A Nanobody Against MraZ, One Mutant at a Time

MraZ is a bacterial transcriptional regulator, a DNA-binding protein whose gene sits at the head of a cluster for cell division and wall synthesis. The chain modelled here may be only one domain of it.

Target sequence (MraZ): MERFLGRHPKKIDAKGRVSIPAPFRAVLAHDGFEGLFCVRALWEPAVEAGGNALIAQIDAAVSGYDGFSPEHLHLAATLMGAGDTLSIDGEGRIVVPDWIREAAGITDEIVFVGLGQKFQFWAPEAFKAFEAKARAAAAELLARGREVRT

The binder is a nanobody, a single antibody domain that reaches its target mainly through three loops, CDR1, CDR2 and CDR3. Its residues are numbered straight along the chain, not by an antibody scheme.

Starting nanobody: QVQLQESGGGLVQAGGSLRLSCTVSGRLSIFADLGWFRQAAGKGREFVAAMRVPLGITYHTDSVKGRFTISKDSAKNTMYLQMNSLKPEDTAVYYCAHRVVGLGIDDPAKYINWGQGTQVTVSS

In silico complex, binder last:
Amino acid sequence: MERFLGRHPKKIDAKGRVSIPAPFRAVLAHDGFEGLFCVRALWEPAVEAGGNALIAQIDAAVSGYDGFSPEHLHLAATLMGAGDTLSIDGEGRIVVPDWIREAAGITDEIVFVGLGQKFQFWAPEAFKAFEAKARAAAAELLARGREVRT
Amino acid sequence: QVQLQESGGGLVQAGGSLRLSCTVSGRLSIFADLGWFRQAAGKGREFVAAMRVPLGITYHTDSVKGRFTISKDSAKNTMYLQMNSLKPEDTAVYYCAHRVVGLGIDDPAKYINWGQGTQVTVSS
């Protein structure tokens, strides 16, 4: 199993560290990326996180572009953001850098949200609002589909 | 496949300057790092400098800070190492190397593709 699934709220400790959920650590271990790759999400107030699978997904999405391409600097800046690779300590924790707190509006708790080949860091309040909006949009789409079939 | 070729090495007097080039063939990931490493006779490969290519963020080992500058010319698919105030201890074969982003930007074991190397010799 190589999928990040579910929602896992975790508190940030007094030293600014947070535990990566145990199921997510298992997926990362199978992925084989050393550490945790993080970038700012393009469309949500969240941070994208993962390993080799996430890197490959982003590279595939931008396959028409090259790391040397000067006309794509803004794309590279957006996708890389302030992001980098975080060390995971022997207890499965990361130090939450300021750019992640700033990008996702995180203060004292992170909701880890599994999205299959990647996961995201969310502030609890922001995720609750996003989830409510997403559920309403999905319900509206399903209602339209049901009307067409009936 | 990413392929790398160094050039610009040679013999130079102490206090002089050289500019090394690393020309890249193939498509680089937008998460690519390019690094410069050097190997003196009888030694292992030592980190010199690296660039996180798309954003131009640079890293240098302490012994070359202020003397060496890493840069790029994206139109030519080329990374440069400008080496100023050269010292005899800078004598080595210089390699450029490539990886996709990760921990240990200064660790040669983390780099996937390597050039053939270019000799830099700094005489007294």
């Amino acid at each position: 199993m190589e999928r990040f699934l579910g929602r896992h709220p975790k508190k940030i400790d007094a030293k600014g560290r947070v535990s990566i959920p145990a199921p997510f650590r298992a997926v990362l271990a199978h992925d084989g990326f050393e550490g945790l790759f993080c970038v700012r999400a393009l469309w949500e107030p969240a941070v994208e996180a993962g390993g080799n699978a996430l890197i490959a997904q982003i590279d595939a999405a931008v396959s028409g572009y090259d790391g040397f391409s000067p006309e794509h600097l803004h794309l590279a800046a957006t996708l890389m953001g302030a992001g980098d690779t975080l060390s995971i300590d022997g207890e499965g924790r990361i130090v939450v850098p300021d750019w992640i707190r700033e990008a996702a509006g995180i203060t004292d708790e992170i909701v880890f949200v599994g999205l299959g080949q990647k996961f995201q860091f969310w502030a609890p309040e922001a995720f609750k609002a996003f989830e409510a909006k997403a559920r309403a949009a999905a319900a509206e789409l399903l209602a339209r589909g049901r009307e067409v079939r009936t | 496949q990413v392929q790398l070729q160094e050039s610009g090495g040679g013999l130079v007097q102490a206090g002089g300057s050289l500019r090394l080039s690393c020309t890249v063939s193939g498509r680089l990931s937008i998460f690519a790092d390019l690094g410069w490493f050097r190997q003196a006779a009888g030694k292992g490969r030592e980190f010199v400098a690296a660039m996180r290519v798309p954003l131009g963020i640079t890293y240098h080992t302490d012994s070359v800070k202020g003397r060496f500058t890493i840069s790029k010319d994206s139109a030519k698919n080329t990374m440069y190492l400008q080496m100023n105030s050269l010292k005899p201890e800078d004598t080595a074969v210089y390699y450029c190397a490539h990886r996709v982003v990760g921990l240990g930007i200064d660790d040669p074991a983390k780099y996937i593709n390597w050039g053939q190397g270019t000799q830099v010799t700094v005489s007294s």

The site is a mostly greasy patch. Two target helices supply Ile55, Ile58, Val62, Leu73, Ala76, Ala77 and Met80, and nearby strands add Phe37 and Thr85. Acidic residues dot the patch: Asp59 on a helix, Glu34 in a loop and Asp84 close by. At the start, CDR1 lies along the helices and also reaches target Phe68, CDR2 covers the second helix, and CDR3 sits by Phe37 and Glu34.

Everything below, structures and outcomes alike, was computed by a model and has not been tested at the bench. Each mutant is compared with the running best, which at first is the starting design.

1. The first mutant carried two CDR1 substitutions, R27L and S29T. Arg27 formed a salt bridge with target Asp59 and its side chain hydrogen-bonded to the backbone of target Ser63 and Tyr65; Ser29 also hydrogen-bonded to Asp59. The pair is expected to hurt binding, and the running best stayed as it was. The model gave no trustworthy placement for the new loop. A likely factor is that leucine has no charge to offer Asp59, though the two changes were not separated.

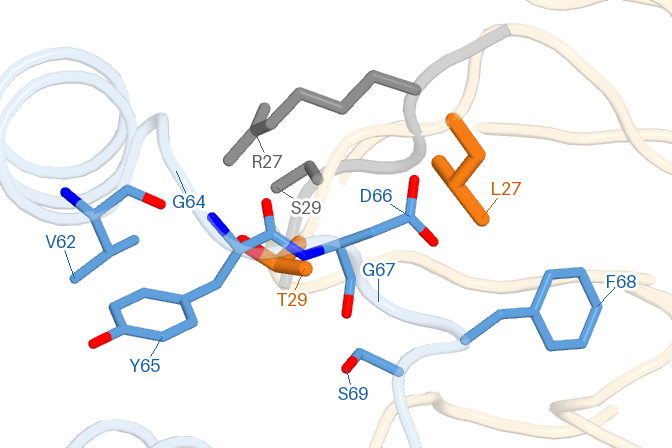
R27L and S29T, old side chains gray and new ones orange, laid onto the earlier design's pose beside target residues (blue) including Val62, Tyr65 and Phe68. The close-ups each come from a single predicted structure, whose polar contacts are dashed; only those that persist from model to model count as bonds in the text.

2. Next came R27A in CDR1 with V101A in CDR3. Arg27 held the same polar contacts with the target, and Val101 rested against target Phe37. The mutant is predicted to bind more weakly and was set aside. Its pose was again unreliable. Alanine is small and uncharged, so it probably cannot replace either the salt bridge or the full valine contact, but the shares of the two changes are unknown.

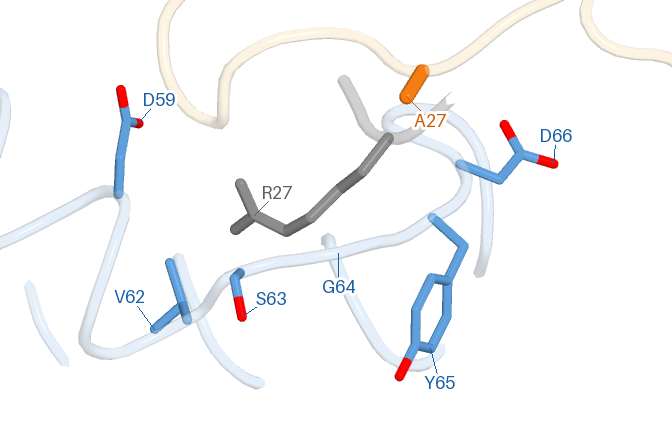
R27A beside target residues Asp59, Val62, Ser63 and Tyr65.

3. I30H and F31V changed neighboring CDR1 residues. Ile30 lay against target Val62, while Phe31 filled a space between target Phe37, Ile58 and Met80. The modelled interaction gets weaker, so neither change was kept. No dependable pose emerged to show the new contacts. The likely reason is a loss of greasy surface, since histidine is more polar than isoleucine and valine is smaller than phenylalanine.

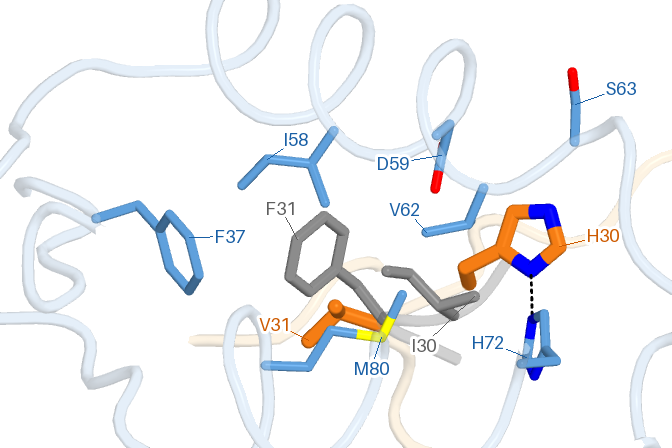
I30H and F31V near target residues Phe37, Ile58, Val62 and Met80.

4. G102Y put a large aromatic side chain in CDR3, where Gly102 came only marginally close to target Phe33 and Thr85. This substitution is computed to be unfavorable, and the running best was unchanged. The model could not place the loop with confidence. Because glycine has no side chain, the added bulk may have crowded a tight spot.

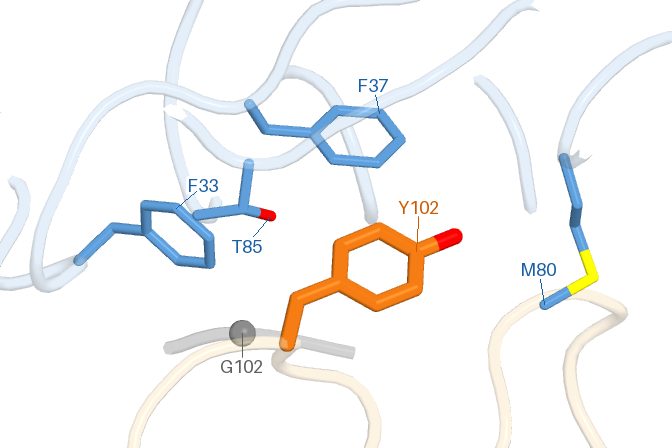
G102Y near target residues Phe33, Phe37, Met80 and Thr85.

5. V101I, made alone, enlarged the CDR3 side chain that touches target Phe37. The predicted binding is essentially unchanged, and valine stayed in the running best. Ile101 still rested on Phe37, which fits the similarity of the two greasy side chains.

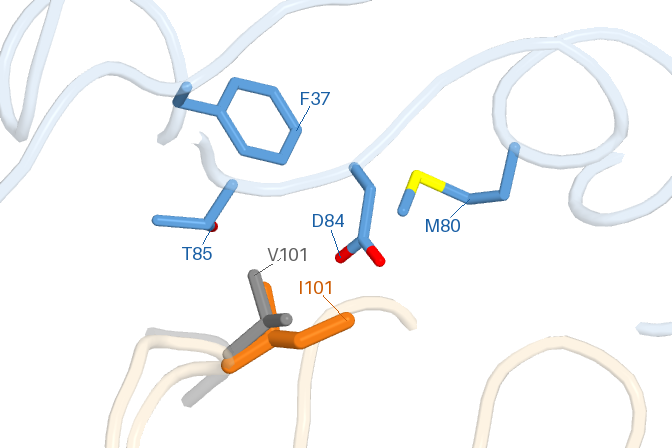
V101I near target residues Phe37, Met80, Asp84 and Thr85.

6. This mutant paired G26R in CDR1 with R52I in CDR2. Gly26 was only just within reach of target Asp66, whereas Arg52 lay on target Met80 and formed a salt bridge with target Asp84. Together the substitutions are expected to hurt, and they were dropped. With no reliable pose, the new contacts are unknown. Isoleucine cannot make the salt bridge, but the bulky, charged Arg26 could equally be at fault.

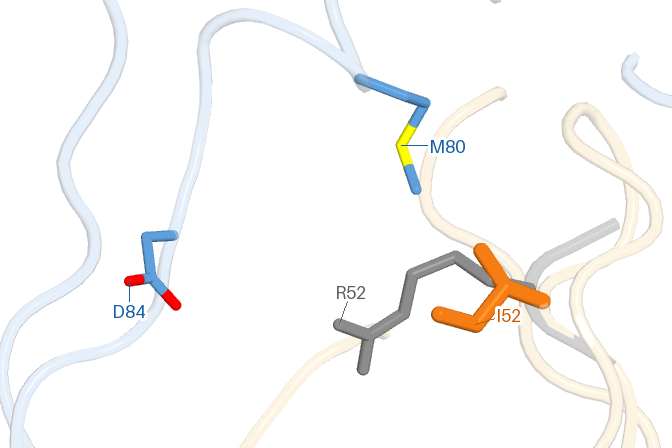
R52I beside target residues Met80 and Asp84.

7. D33E lengthened an acidic CDR1 side chain by one carbon. Asp33 had no steady contact with the target. The substitution is expected to help, and the running best now carries Glu33. The new residue does not touch the target steadily either, so the contacts do not explain the gain.

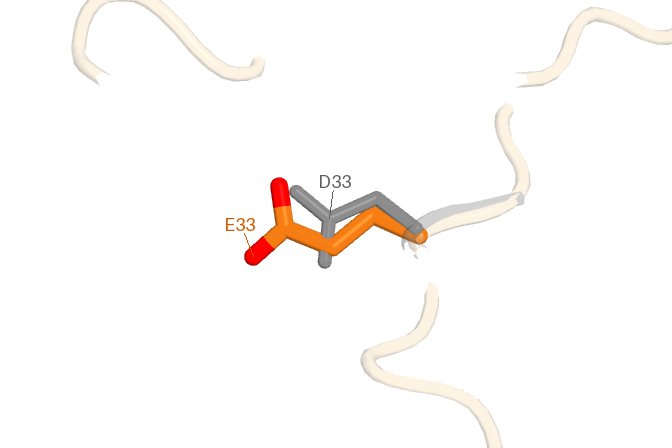
D33E within the nanobody, with no target residue close enough to be drawn.

8. I30S in CDR1 was joined by L55M in CDR2. In the running best, Ile30 covered target His72, Leu75 and Ala76, with its backbone hydrogen-bonded to target Asp59, and Leu55 lay on target Ala76, Ala77 and Ala82. The mutant is predicted to bind more weakly and was not carried forward. Its pose was not dependable. Small, polar serine is a poor match for those greasy neighbors, though the methionine may also have contributed.

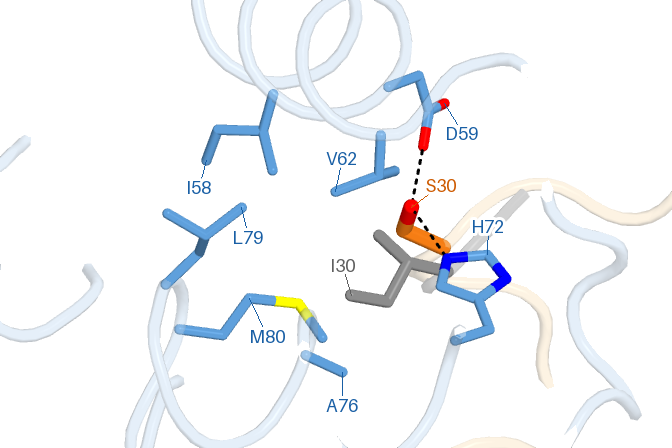
I30S near target residues Asp59, Val62, His72, Ala76 and Met80.

9. S29N and I30F changed adjacent CDR1 positions. Ser29 hydrogen-bonded to target Asp59; Ile30 had the contacts just described. The modelled interaction gets stronger, and both substitutions joined the running best. Phe30 kept its backbone hydrogen bond to Asp59 and spread over target Val62, His72, Leu75, Ala76, Leu79 and Met80, while Asn29 lay against Asp59. The larger aromatic surface probably helped, but Asn29 came with it and may share the credit.

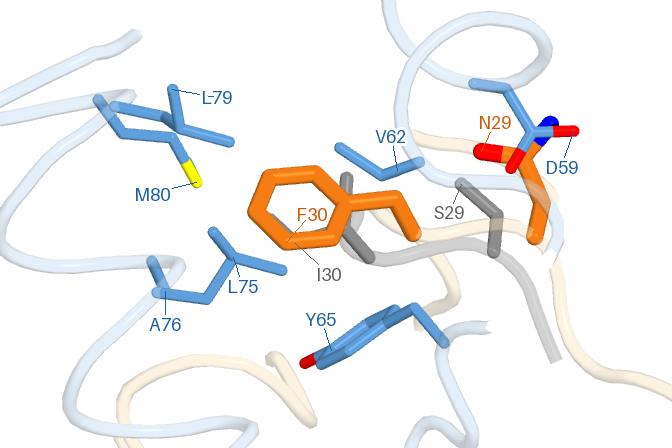
S29N and I30F beside target residues Asp59, Val62, Ala76, Leu79 and Met80.

10. L34M in CDR1 was combined with R52T in CDR2. Leu34 touched target Phe68. Arg52 formed a salt bridge with target Asp84, and its side chain hydrogen-bonded to the backbone of target Gly83. The mutant came out about level with the running best, which was kept. Neither new residue held a steady target contact. The lost contacts may therefore have been worth little, or small gains elsewhere may have offset them.

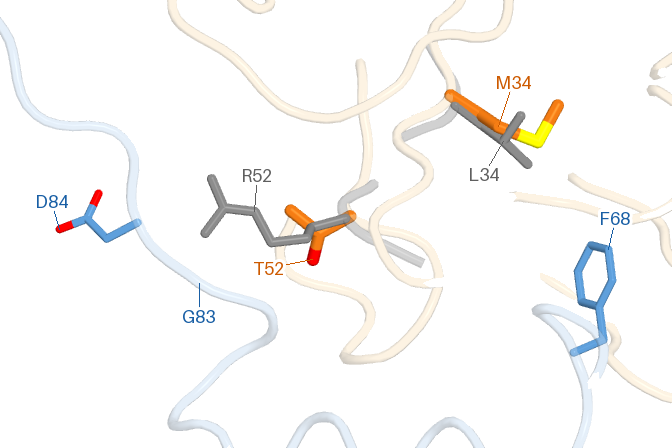
L34M and R52T near target residues Phe68, Gly83 and Asp84.

11. L55I in CDR2 came with V101P in CDR3. Leu55 lay on target Ala76, and Val101 on target Phe37. The pair is computed to be unfavorable, and the running best held. Ile55 shifted to target Ala77, Gly81 and Ala82, and Pro101 still met Phe37, but Arg27 lost its salt bridge with target Asp59. That loss may be part of the reason; which substitution caused it is unclear.

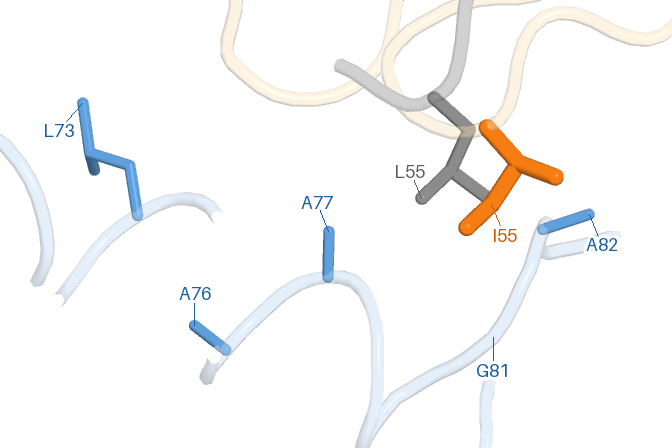
L55I near target residues Leu73, Ala76, Ala77 and Ala82.

12. G102L returned to the CDR3 glycine that lies at the margin of target Phe33 and Thr85. It is predicted to bind much more weakly, and Gly102 remained. The model found no reliable pose. Leucine and tyrosine differ in chemistry but both add bulk, so crowding is the simplest shared explanation.

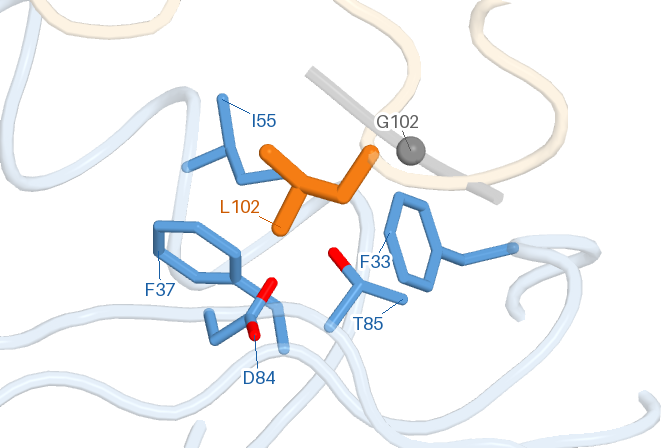
G102L laid onto the earlier design's pose near target residues Phe33, Phe37, Ile55 and Thr85.

13. R27Q and L28N altered two adjoining CDR1 residues. Arg27 had its salt bridge with target Asp59 and side-chain hydrogen bonds to the backbone of target Ser63 and Tyr65, and Leu28 lay on target Phe68. The double substitution is expected to hurt badly and was rejected. Its pose could not be trusted. Glutamine is polar but uncharged, and asparagine is less greasy than leucine, so both losses may matter.

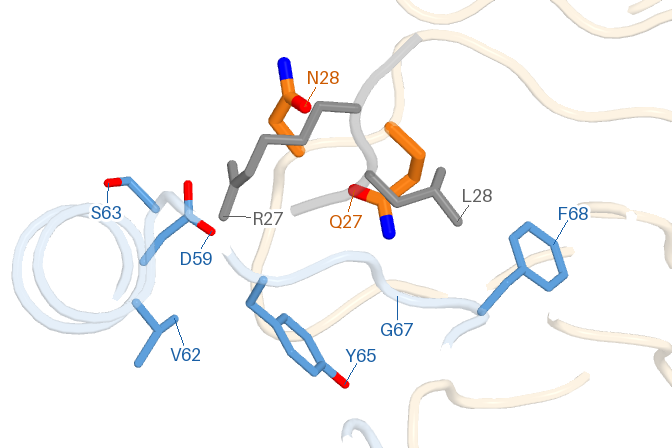
R27Q and L28N laid onto the earlier design's pose near target residues Asp59, Ser63, Tyr65 and Phe68.

14. P54F and I57T were both in CDR2. Pro54 touched target His72, while Ile57 had no steady target contact. The mutant is predicted to bind more tightly, and both changes entered the running best. Phe54 settled on target Leu73; Thr57 still made no steady contact. The aromatic ring offers more greasy surface, a plausible source of the gain, although I57T was never tested separately.

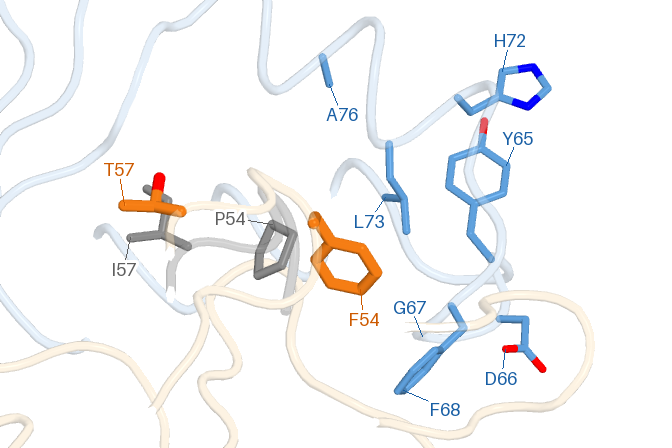
P54F and I57T near target residues Phe68, His72, Leu73 and Ala76.

15. R52T in CDR2 was paired with K110H in CDR3. Arg52's side chain hydrogen-bonded to the backbone of target Gly83, and Lys110 formed a salt bridge with target Glu34. The modelled interaction gets weaker, so the running best was left alone. Thr52 had no steady contact, and His110 only skirted Glu34. Losing the lysine's positive charge is a likely cause, since R52T had appeared in a roughly neutral mutant before, albeit in an earlier background.

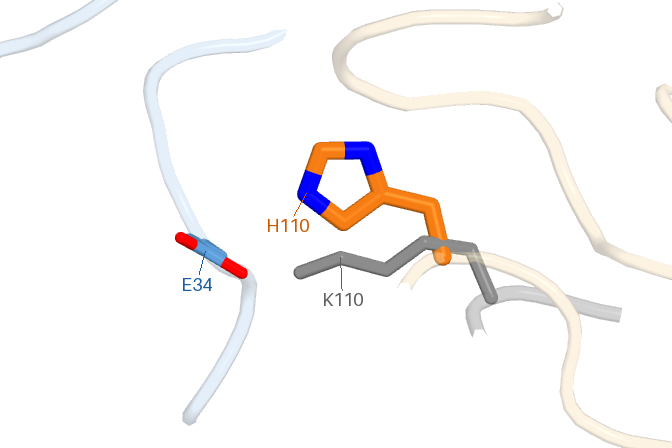
K110H beside target residue Glu34.

16. R52K, made alone, kept the positive charge at CDR2 position 52, where Arg52 hydrogen-bonded to the backbone of target Gly83. It is computed to be neither favorable nor unfavorable, and arginine stayed. Lys52 had only a glancing contact with Gly83, which suggests that the arginine's hydrogen bond added little.

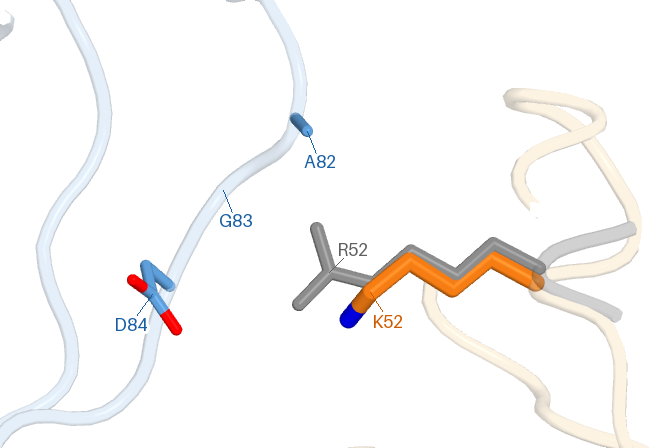
R52K near target residues Ala82, Gly83 and Asp84.

17. Here R52K was joined by I112P near the end of CDR3. Arg52 had the same hydrogen bond to Gly83, and Ile112 had no steady target contact. The pair is expected to help, and both substitutions were carried forward. Lys52 merely grazed target Ala82 and Gly83, and Pro112 touched nothing on the target. As R52K alone made no difference in this same background, the gain seems to depend on I112P. Proline is rigid and might steady the loop, but the contacts do not show this.

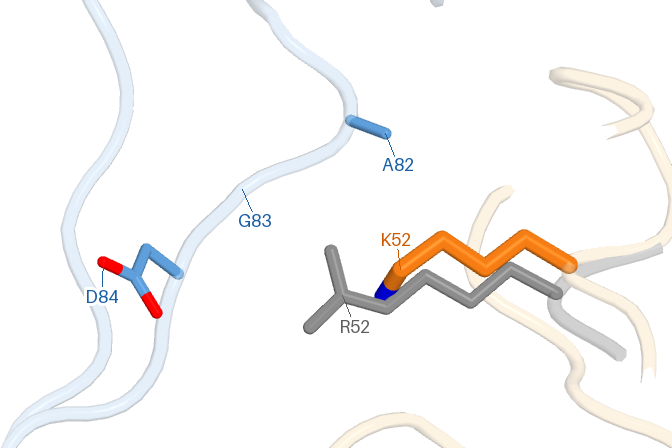
R52K, from the mutant that also carries I112P, near target residues Ala82, Gly83 and Asp84.

This last mutant is the best design overall, predicted to bind far more tightly than the starting nanobody. It combines D33E, S29N, I30F, P54F, I57T, R52K and I112P.

Final nanobody: QVQLQESGGGLVQAGGSLRLSCTVSGRLNFFAELGWFRQAAGKGREFVAAMKVFLGTTYHTDSVKGRFTISKDSAKNTMYLQMNSLKPEDTAVYYCAHRVVGLGIDDPAKYPNWGQGTQVTVSS

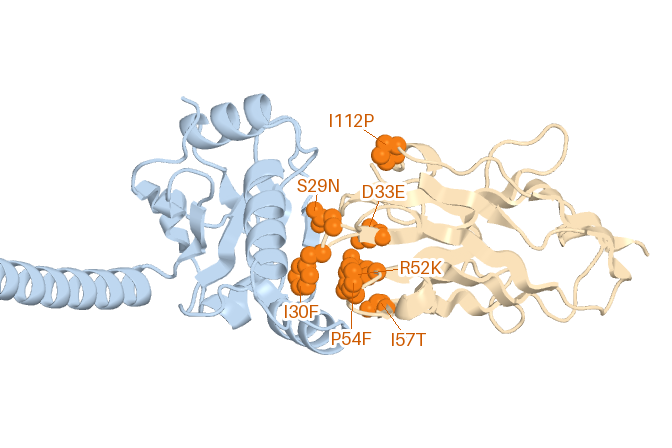
The whole complex, with MraZ in pale blue, the nanobody in pale orange and the side chains that differ from the start as orange spheres.

What this target wants from a binder

The predictions favor broad, greasy side chains over the two target helices. Phe30 covers target Ile58, Val62, Leu73, Ala76, Ala77 and Met80, and mutants with histidine or serine there fared worse, though always alongside another change. Phe31 sits on target Phe37 and Ile58, and its one replacement, valine, was in a losing pair. Phe54 on target Leu73 looks useful, with some credit possibly due to Thr57. Leucine is the safest choice at 55, since methionine and isoleucine appeared only in weaker pairs.

Charge matters at two points. Position 27 favors arginine, facing target Asp59: leucine, alanine and glutamine all came out worse, each with a partner change. Position 110 favors lysine, facing target Glu34. Position 52 is more tolerant, as lysine matched arginine there.

In CDR3, position 101 accepts valine or isoleucine against target Phe37, while position 102 should stay glycine: tyrosine and leucine, each tested alone, were both unfavorable. Finally, D33E and I112P are reminders that a residue can improve a prediction without touching the target, for reasons the contacts leave open.